The target is a HEAT repeat domain-containing protein from Gammaproteobacteria, and the binder is a nanobody; residues in both are numbered sequentially along the chains shown.

Target: MSNCCSDPTEIPKLDPRELVREQTRHGDLQRELFTGDPEKLMLHELREASTYLRELAALRAHYDSVRLAAIALLDQPSASVVQRIIDKEPETEIGKAAATQLQKIQ
Starting nanobody: DVQLVESGGGLVQAGGSLGLSCAASGTIYSINSMGWYRQAPGKQREMVATSNSGGRTSYADSAKGRFTISRDNAKNTVYLQMNSLKPEDTAVYYCNYFALSDNYQILDYWGQGTQVTVSS

The predicted pose of the binder on its target:
Amino acid sequence: MSNCCSDPTEIPKLDPRELVREQTRHGDLQRELFTGDPEKLMLHELREASTYLRELAALRAHYDSVRLAAIALLDQPSASVVQRIIDKEPETEIGKAAATQLQKIQ
Amino acid sequence: DVQLVESGGGLVQAGGSLGLSCAASGTIYSINSMGWYRQAPGKQREMVATSNSGGRTSYADSAKGRFTISRDNAKNTVYLQMNSLKPEDTAVYYCNYFALSDNYQILDYWGQGTQVTVSS
């Protein structure tokens, strides 16, 4: 259990009070990412979100436009997640955008 | 290219009100957010309020209940009504236009900033 190797995302440890606030914030934004109209996407919320939430949006958001926006906001600490997206779907629009983003952040 | 024209800053006494305006022109993308950030001397720039093209808004805790962001999509203009101003609201206020382009790149444009000064 301590050596889970199937999830490359890195989530910094938080003290219990910060963890509760972070989970609440994540839940609200996560719901919008999966149920919301892409035209209602709050790009500023993605910019201000934790690295964990941007990585989650890049990997798993329902709408490709949201995934693309999240990928465009990933930076060097998230390079392994960007590479994972490239490896999983290299020939899709998402995979190509991830390859472009990897070049920008290296 | 997008150009941002900010207006509405100035000097006001504590408890007073000011309205800010920011008009965006040039190439406007359908997925965008416009909003206001501020930077006080010696502090980092912080978000105040944002609005997307679909009408959803978000506020910093310090702005809730006192500030209202609104948006006119036909004019690509965002407004910030600031009420019950406090000296700690003194800052340079920056308009931000943040968009996803047709080729899925982030575009991040900032206005020149307008000074808001709240005297005690």
């Amino acid at each position: 259990m301590s050596n889970c190797c199937s999830d490359p995302t890195e989530i910094p440890k938080l003290d219990p009070r910060e963890l509760v606030r972070e989970q609440t914030r994540h839940g609200d934004l996560q719901r919008e990412l999966f149920t919301g109209d892409p035209e209602k996407l709050m790009l500023h919320e993605l910019r201000e979100a934790s690295t964990y939430l941007r990585e989650l949006a890049a990997l798993r958001a329902h709408y490709d436009s949201v995934r693309l926006a999240a990928i465009a906001l990933l930076d060097q600490p998230s390079a392994s997640v960007v590479q994972r997206i490239i490896d999983k779907e290299p020939e899709t629009e998402i995979g190509k955008a991830a390859a472009t983003q990897l070049q920008k952040i290296q | 290219d997008v150009q941002l024209v900010e207006s509405g800053g100035g000097l006001v006494q504590a408890g007073g009100s000011l309205g800010l305006s920011c008009a965006a022109s040039g190439t406007i993308y359908s997925i965008n957010s416009m909003g206001w950030y501020r930077q006080a001397p010696g502090k980092q720039r912080e978000m105040v309020a944002t609005s997307n093209s679909g009408g959803r808004t978000s506020y910093a805790d310090s702005a809730k209940g006192r500030f209202t962001i609104s948006r006119d999509n036909a004019k690509n203009t965002v407004y910030l009504q600031m009420n019950s101003l406090k000296p700690e609201d003194t800052a340079v206020y920056y308009c931000n236009y943040f968009a996803l382009s047709d080729n899925y790149q982030i575009l991040d444009y900032w206005g020149q900033g307008t000074q808001v000064t709240v005297s005690s």

Every structure and every change in binding described here comes from a structure prediction model's own confidence in the interface of each variant, and none of it was measured at the bench.

The first mutant carried two mutations in CDR2, glycine 54 to arginine and serine 58 to tyrosine. In the starting design, Gly54 sat at the edge of the target's Glu39, and Ser58 made only slight contact with the target's Met42 and Glu45. With both mutations introduced, binding to the target was predicted to weaken, so the starting design remained the current lead. Neither new side chain was placed with confidence. Two large residues where small ones had been may have crowded this edge, though the pair could not say which mattered.

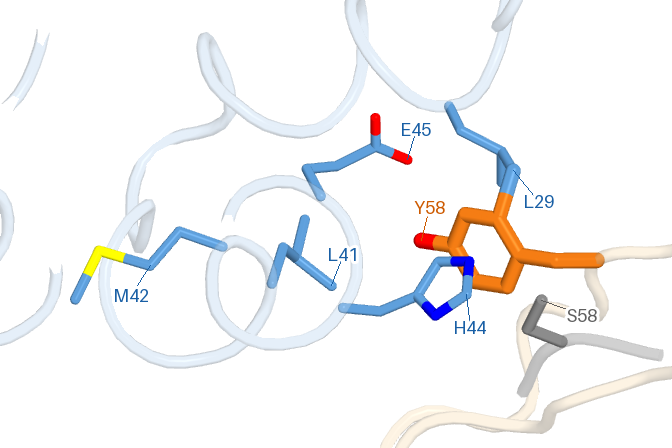
Serine 58 to tyrosine in close-up, with the old side chain in gray, the new one in orange and the target's Leu41, Met42, His44 and Glu45 among the residues in blue. In every panel, a dashed line is a polar contact in that particular model; the text follows the consensus of the predictions, so the two can differ.

The next mutant changed alanine 99 to leucine in CDR3. Ala99 only grazed the target's Leu43. Predicted binding to the target under this mutation was preserved, with no gain that would displace the lead. Leu99 still only grazed Leu43, while Asn52 and Arg56 of the binder lost their packing on the target's Lys40 and Glu32. The extra greasy surface probably found little to cover.

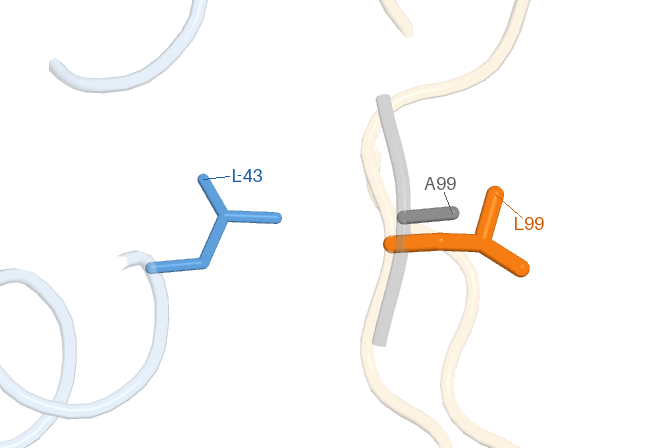
Alanine 99 to leucine, shown beside the target's Leu43.

Serine 58 to tyrosine then returned, this time with tyrosine 104 to asparagine in CDR3. Ser58 had the same slight contacts as before, whereas Tyr104 packed on the target's Leu68 and Glu93 and hydrogen-bonded to Glu93. The double mutant was a predicted regression from the current lead, which stayed in place. Neither new residue was modelled with confidence. Asparagine is smaller than tyrosine and has no ring to lay against Leu68, a plausible cost, but Tyr58 may have contributed too.

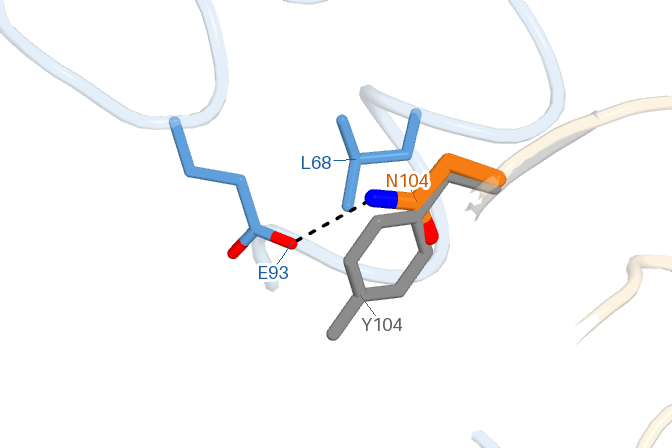
Tyrosine 104 to asparagine, with the target's Leu68 and Glu93.

Glycine 54 to arginine was next tried alone, again starting from a glycine at the edge of the target's Glu39. One would expect this mutant to bind the target just as tightly as the current lead, which was kept. Arg54 packed on Glu39 and formed a salt bridge with it, but elsewhere Asn52 lost its packing on Lys40 and its side-chain hydrogen bond to the backbone of Leu41, and Tyr104 lost its hydrogen bond to Glu93. The new charge pair may simply have been offset by those losses. The result also shifts suspicion for the first mutant's weakness towards Tyr58, or towards the combination.

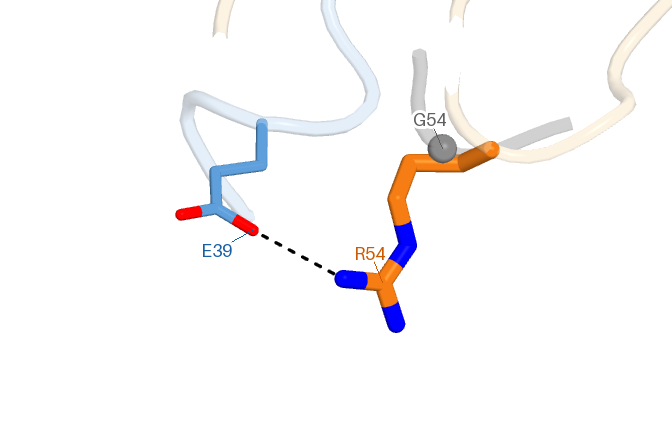
Glycine 54 to arginine, with the target's Glu39.

Two CDR3 mutations followed together: phenylalanine 98 to serine and aspartate 108 to lysine. Phe98 packed on the target's Leu43, His44 and Arg47, and Asp108 formed a salt bridge with that same Arg47. The pair was predicted to leave the binder's hold on the target looser than the lead's, so it was dropped. Neither replacement was confidently placed. Lysine puts a positive charge where a negative one had faced Arg47, and serine gives up most of the nonpolar surface at 98; the two effects could not be separated.

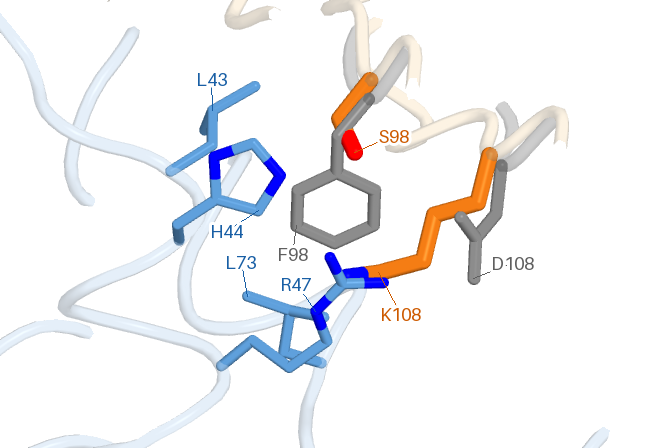
Phenylalanine 98 to serine and aspartate 108 to lysine, the variant laid onto the earlier design's pose, with the target's Leu43, His44, Arg47 and Leu73.

Serine 33 to alanine came next, in CDR1, where Ser33 packed on the target's His44. If this mutation were introduced, binding to the target would be expected to weaken, and the lead did not change. Ala33 was not confidently placed. The mutation removes little more than a hydroxyl, so the lost polarity may matter, although the packing seen in the starting design does not explain the result by itself.

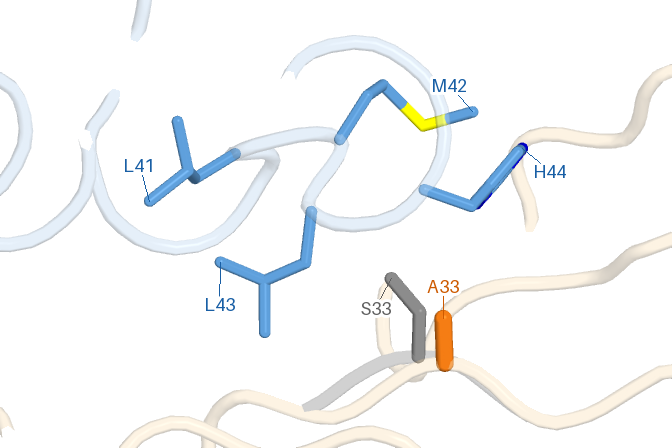
Serine 33 to alanine, with the target's Leu41, Met42, Leu43 and His44.

Aspartate 108 was then changed on its own, to tyrosine, putting its salt bridge with the target's Arg47 at stake. Predicted binding under this mutation was impaired, and Asp108 was retained. Tyr108 had no reliable position in the model. Tyrosine has no negative charge to offer Arg47, which is the likeliest reason.

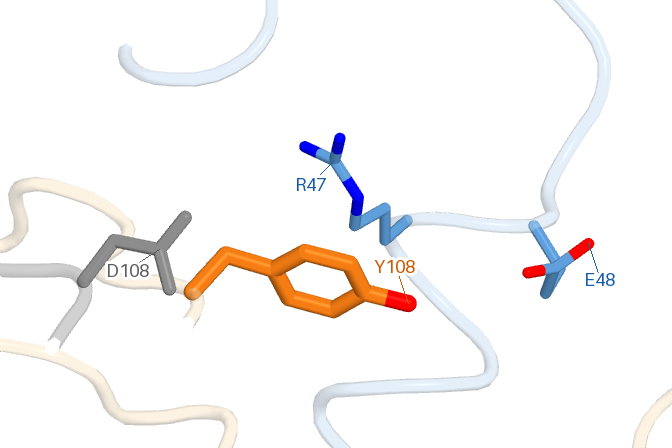
Aspartate 108 to tyrosine, with the target's Arg47 and Glu48.

Serine 33 was revisited with a mutation to lysine, against the same packing on the target's His44. This mutant, too, was a predicted regression from the current lead and was set aside. Lys33 could not be placed with confidence. A long, charged side chain is probably a poor substitute for a small one at this spot.

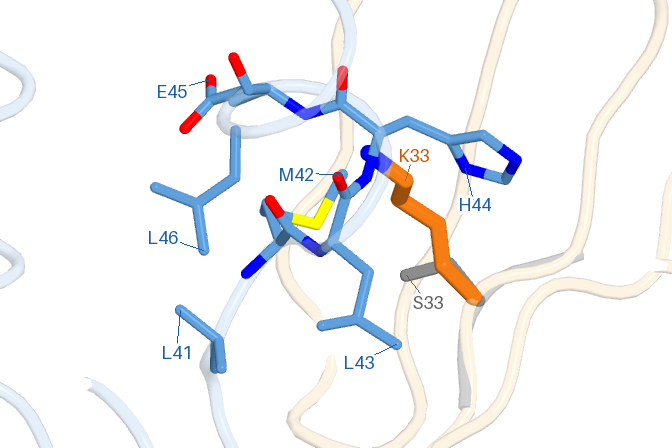
Serine 33 to lysine, the variant laid onto the earlier design's pose, with target residues including Leu43, His44 and Glu45.

The following mutant combined isoleucine 31 to leucine in CDR1 with phenylalanine 98 to isoleucine in CDR3. Ile31 packed on the target's Leu43, and Phe98 on Leu43, His44 and Arg47. One would expect this double mutant to bind the target far more tightly than the lead, and it became the new lead. Leu31 now packed on Leu41, while Ile98 kept all three of Phe98's partners. Thr50 gained packing on Met42, and the Arg56 side chain a hydrogen bond to the backbone of Lys40, though Asn52 and Arg56 gave up packing on Lys40 and Glu32. Both new residues are nonpolar, in keeping with their leucine neighbors, but the gain cannot be divided between them.

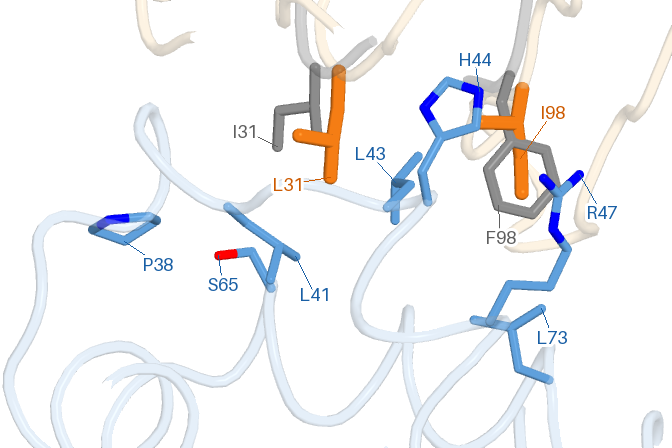
Phenylalanine 98 to isoleucine and isoleucine 31 to leucine, with target residues including Leu41, Leu43, His44 and Arg47.

From this lead, leucine 31 was returned to isoleucine and serine 33 was changed to alanine. Leu31 packed on the target's Leu41 and Ser33 on His44. The pair left the predicted hold on the target looser, so neither mutation was carried forward. Ile31 went back to Leu43, and Ala33 still packed on His44, but Thr50 lost Met42 and Arg56 lost its bond to the Lys40 backbone. Loss of the serine hydroxyl again fits, with the change at 31 as a possible partner.

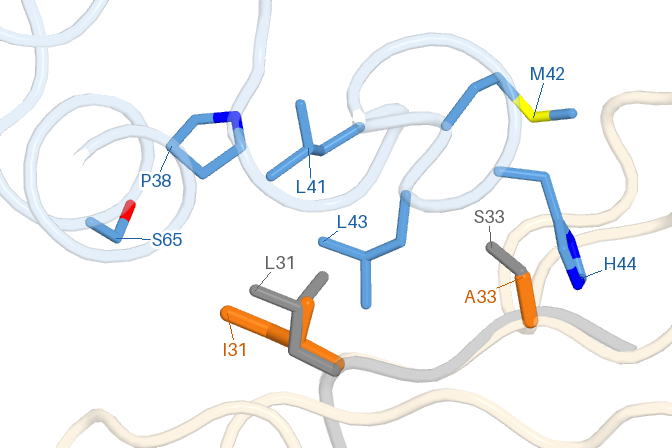
Serine 33 to alanine and leucine 31 to isoleucine, with target residues including Leu41, Met42, Leu43 and His44.

Isoleucine 106 to leucine tested the CDR3 residue that packed on the target's Ala72 and Leu73. With this mutation introduced, binding was predicted to weaken, and Ile106 stayed. Leu106 kept Leu73 but lost Ala72. The two side chains are equally greasy, so the difference probably lies in shape.

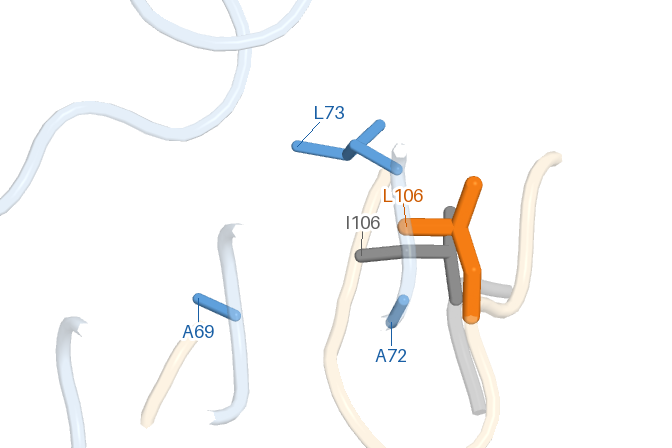
Isoleucine 106 to leucine, with the target's Ala69, Ala72 and Leu73.

Leucine 100 to phenylalanine enlarged another CDR3 residue, one that packed on the target's Leu68 and Ala69. Predicted binding under this mutation was impaired, and the lead held. Phe100 kept both partners and added Ala72, yet Arg56 lost its hydrogen bond to the Lys40 backbone. More contact was not better here, perhaps because the ring is too bulky for the site.

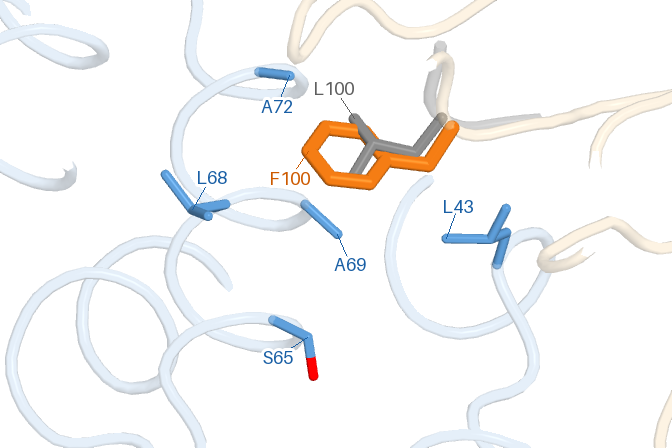
Leucine 100 to phenylalanine, with target residues including Leu68, Ala69 and Ala72.

Tyrosine 104 to histidine returned to the CDR3 residue that, in this lead, packed on the target's Leu68, Glu93 and Ala97 and hydrogen-bonded to Glu93. The mutant was a predicted improvement on the current lead and replaced it. His104 made the same contacts as Tyr104, so they do not explain the gain. One possibility is that histidine, which can carry a positive charge, suits the negative Glu93.

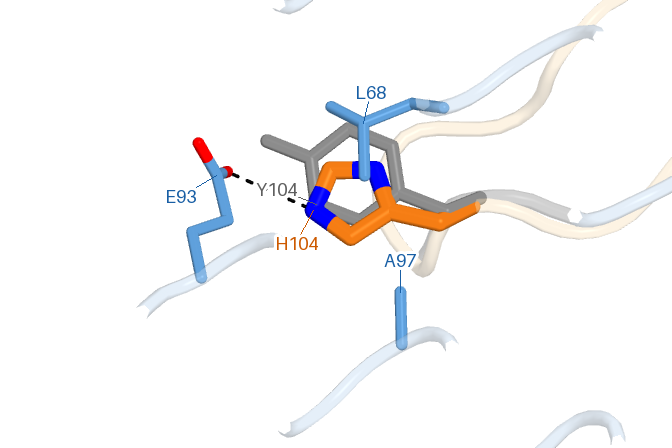
Tyrosine 104 to histidine, with the target's Leu68, Glu93 and Ala97.

Next came serine 33 to threonine. In this lead, the Ser33 side chain hydrogen-bonded to the backbone of the target's Leu43, and the residue packed on His44. One would expect the mutant to bind the target more tightly, and it became the current lead. Thr33 kept both contacts, and Thr50 gained a hydrogen bond to His44. In exchange, Tyr37 lost packing on His44, Thr50 lost Met42, and Arg56 lost a salt bridge with Glu45. Threonine keeps the hydroxyl and adds a methyl group, which may help it fill the space beside His44.

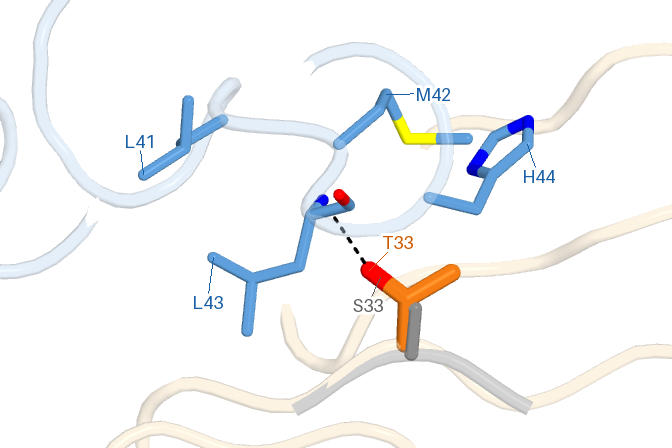
Serine 33 to threonine, with the target's Leu41, Met42, Leu43 and His44.

Isoleucine 98 to tyrosine put an aromatic ring back at a position that now packed on the target's Leu43 and Arg47. It left the predicted hold on the target looser, and Ile98 was kept. Tyr98 touched Leu43, Arg47 and also His44, Leu31 gained Leu43, and Arg56 regained its salt bridge with Glu45. Against that, Thr33 lost its packing on His44, and the hydrogen bonds from Tyr37 to Glu48 and from Asn96 to Arg47 disappeared. The larger side chain may have disturbed its neighbors.

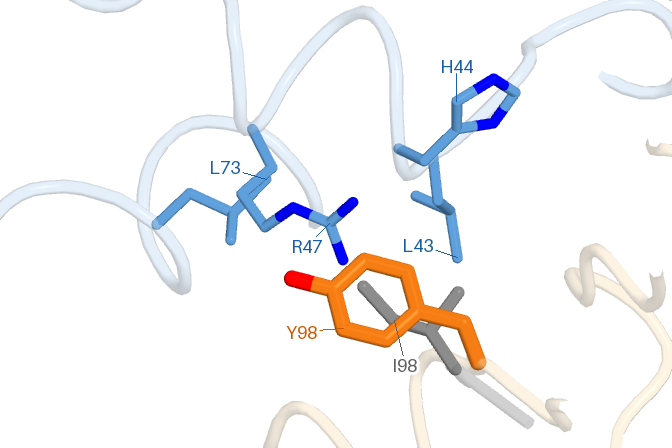
Isoleucine 98 to tyrosine, with the target's Leu43, His44, Arg47 and Leu73.

Isoleucine 98 to leucine was then paired with histidine 104 back to tyrosine. Ile98 had the same two partners, and His104 packed on the target's Leu68, Glu93 and Ala97 and hydrogen-bonded to Glu93. With both mutations introduced, binding was predicted to weaken, and the lead stood. Leu98 added His44 to its partners, and Tyr104 reproduced every contact of His104. Losing histidine could account for the result, since the opposite change had helped, but leucine 98 was never tested alone.

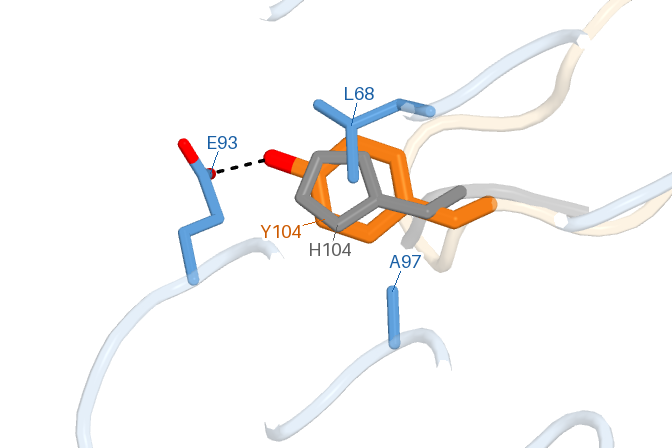
Histidine 104 to tyrosine, with the target's Leu68, Glu93 and Ala97.

Leucine 100 to phenylalanine came back alongside glutamine 105 to methionine. Leu100 packed on the target's Leu68 and Ala69, while Gln105 lay loosely near Ala72 and Lys104. Predicted binding under the pair was severely impaired, and both mutations were discarded. Phe100 again added Ala72, Ile98 gained His44, and His104 lost Ala97; Met105 stayed only near Lys104. The bulk of Phe100 is a likely contributor, given its earlier showing, but methionine's share is unknown.

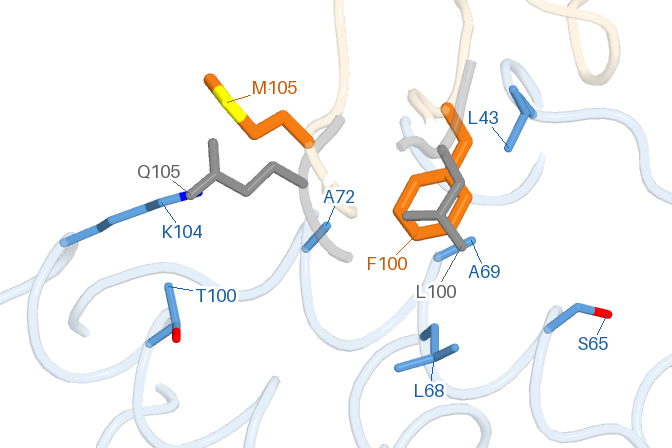
Leucine 100 to phenylalanine and glutamine 105 to methionine, with target residues including Leu68, Ala69, Ala72 and Lys104.

Another mutant joined leucine 31 to aspartate with threonine 33 to alanine. Leu31 packed on the target's Leu41; Thr33 packed on His44, its side chain hydrogen-bonded to the Leu43 backbone. This was a large predicted regression from the current lead, which was retained. Asp31 still packed on Leu41 and Ala33 on His44, and Ile98 gained His44, but the bond to the Leu43 backbone was gone, as was one from the Asn52 side chain to the backbone of Glu39. A charge against Leu41 and a missing hydroxyl at 33 both look unfavorable, in proportions the pair cannot reveal.

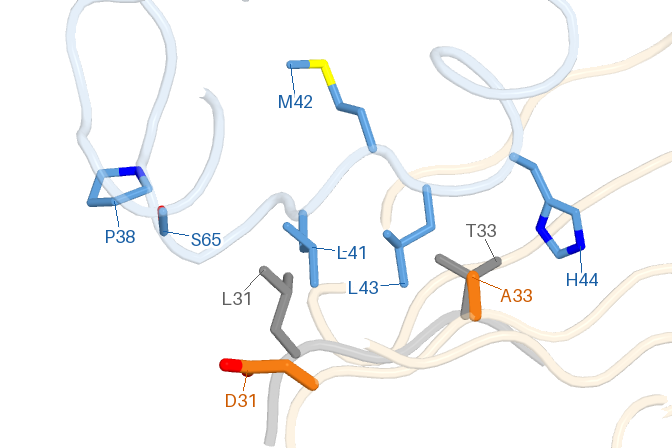
Threonine 33 to alanine and leucine 31 to aspartate, with target residues including Leu41, Met42, Leu43 and His44.

The best design overall was therefore the threonine 33 mutant, which differs from the start by leucine 31, threonine 33, isoleucine 98 and histidine 104, and is predicted to bind far better than the starting nanobody.

Final nanobody: DVQLVESGGGLVQAGGSLGLSCAASGTIYSLNTMGWYRQAPGKQREMVATSNSGGRTSYADSAKGRFTISRDNAKNTVYLQMNSLKPEDTAVYYCNYIALSDNHQILDYWGQGTQVTVSS

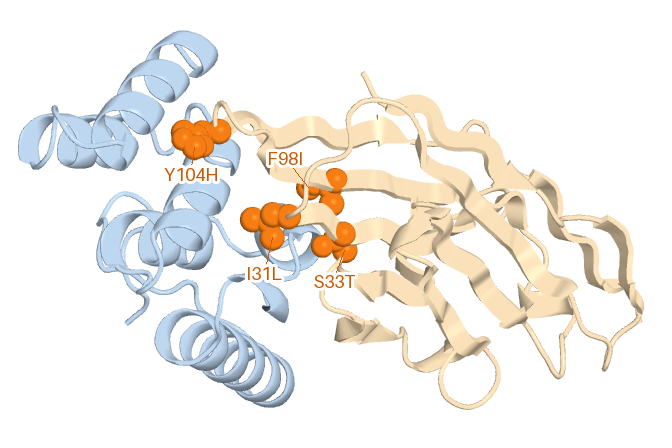
The whole final complex, with the target in pale blue, the binder in pale orange and the side chains that differ from the start as orange spheres.

What the predictions favor is a binder that meets this target's leucines and alanines with nonpolar side chains of the right size, and its charged residues with suitable partners. At 31, leucine facing the target's Leu41 belongs to the best design, and aspartate is best avoided, though neither was tested alone. Position 33 wants a small side chain with a hydroxyl, threonine over serine; alanine and lysine both lost out. At 98, isoleucine is favored over tyrosine, and probably over phenylalanine, serine and leucine, which were only compared alongside other changes. Leucine at 100 and isoleucine at 106 should stay, since added bulk or a changed shape cost binding even when contacts were kept or gained.

Position 104 favors histidine beside the target's Glu93, and 108 needs a negative charge for Arg47. Arg56, which forms a salt bridge with the target's Glu32, and Asn52, which bonds to its backbone, look valuable from their contacts but were never mutated. At the edges, arginine 54 and leucine 99 brought no gain, and tyrosine 58 appeared only in weaker pairs, so small residues there are a reasonable default. A new contact, even a salt bridge, is worth having only if the rest of the interface keeps its hold.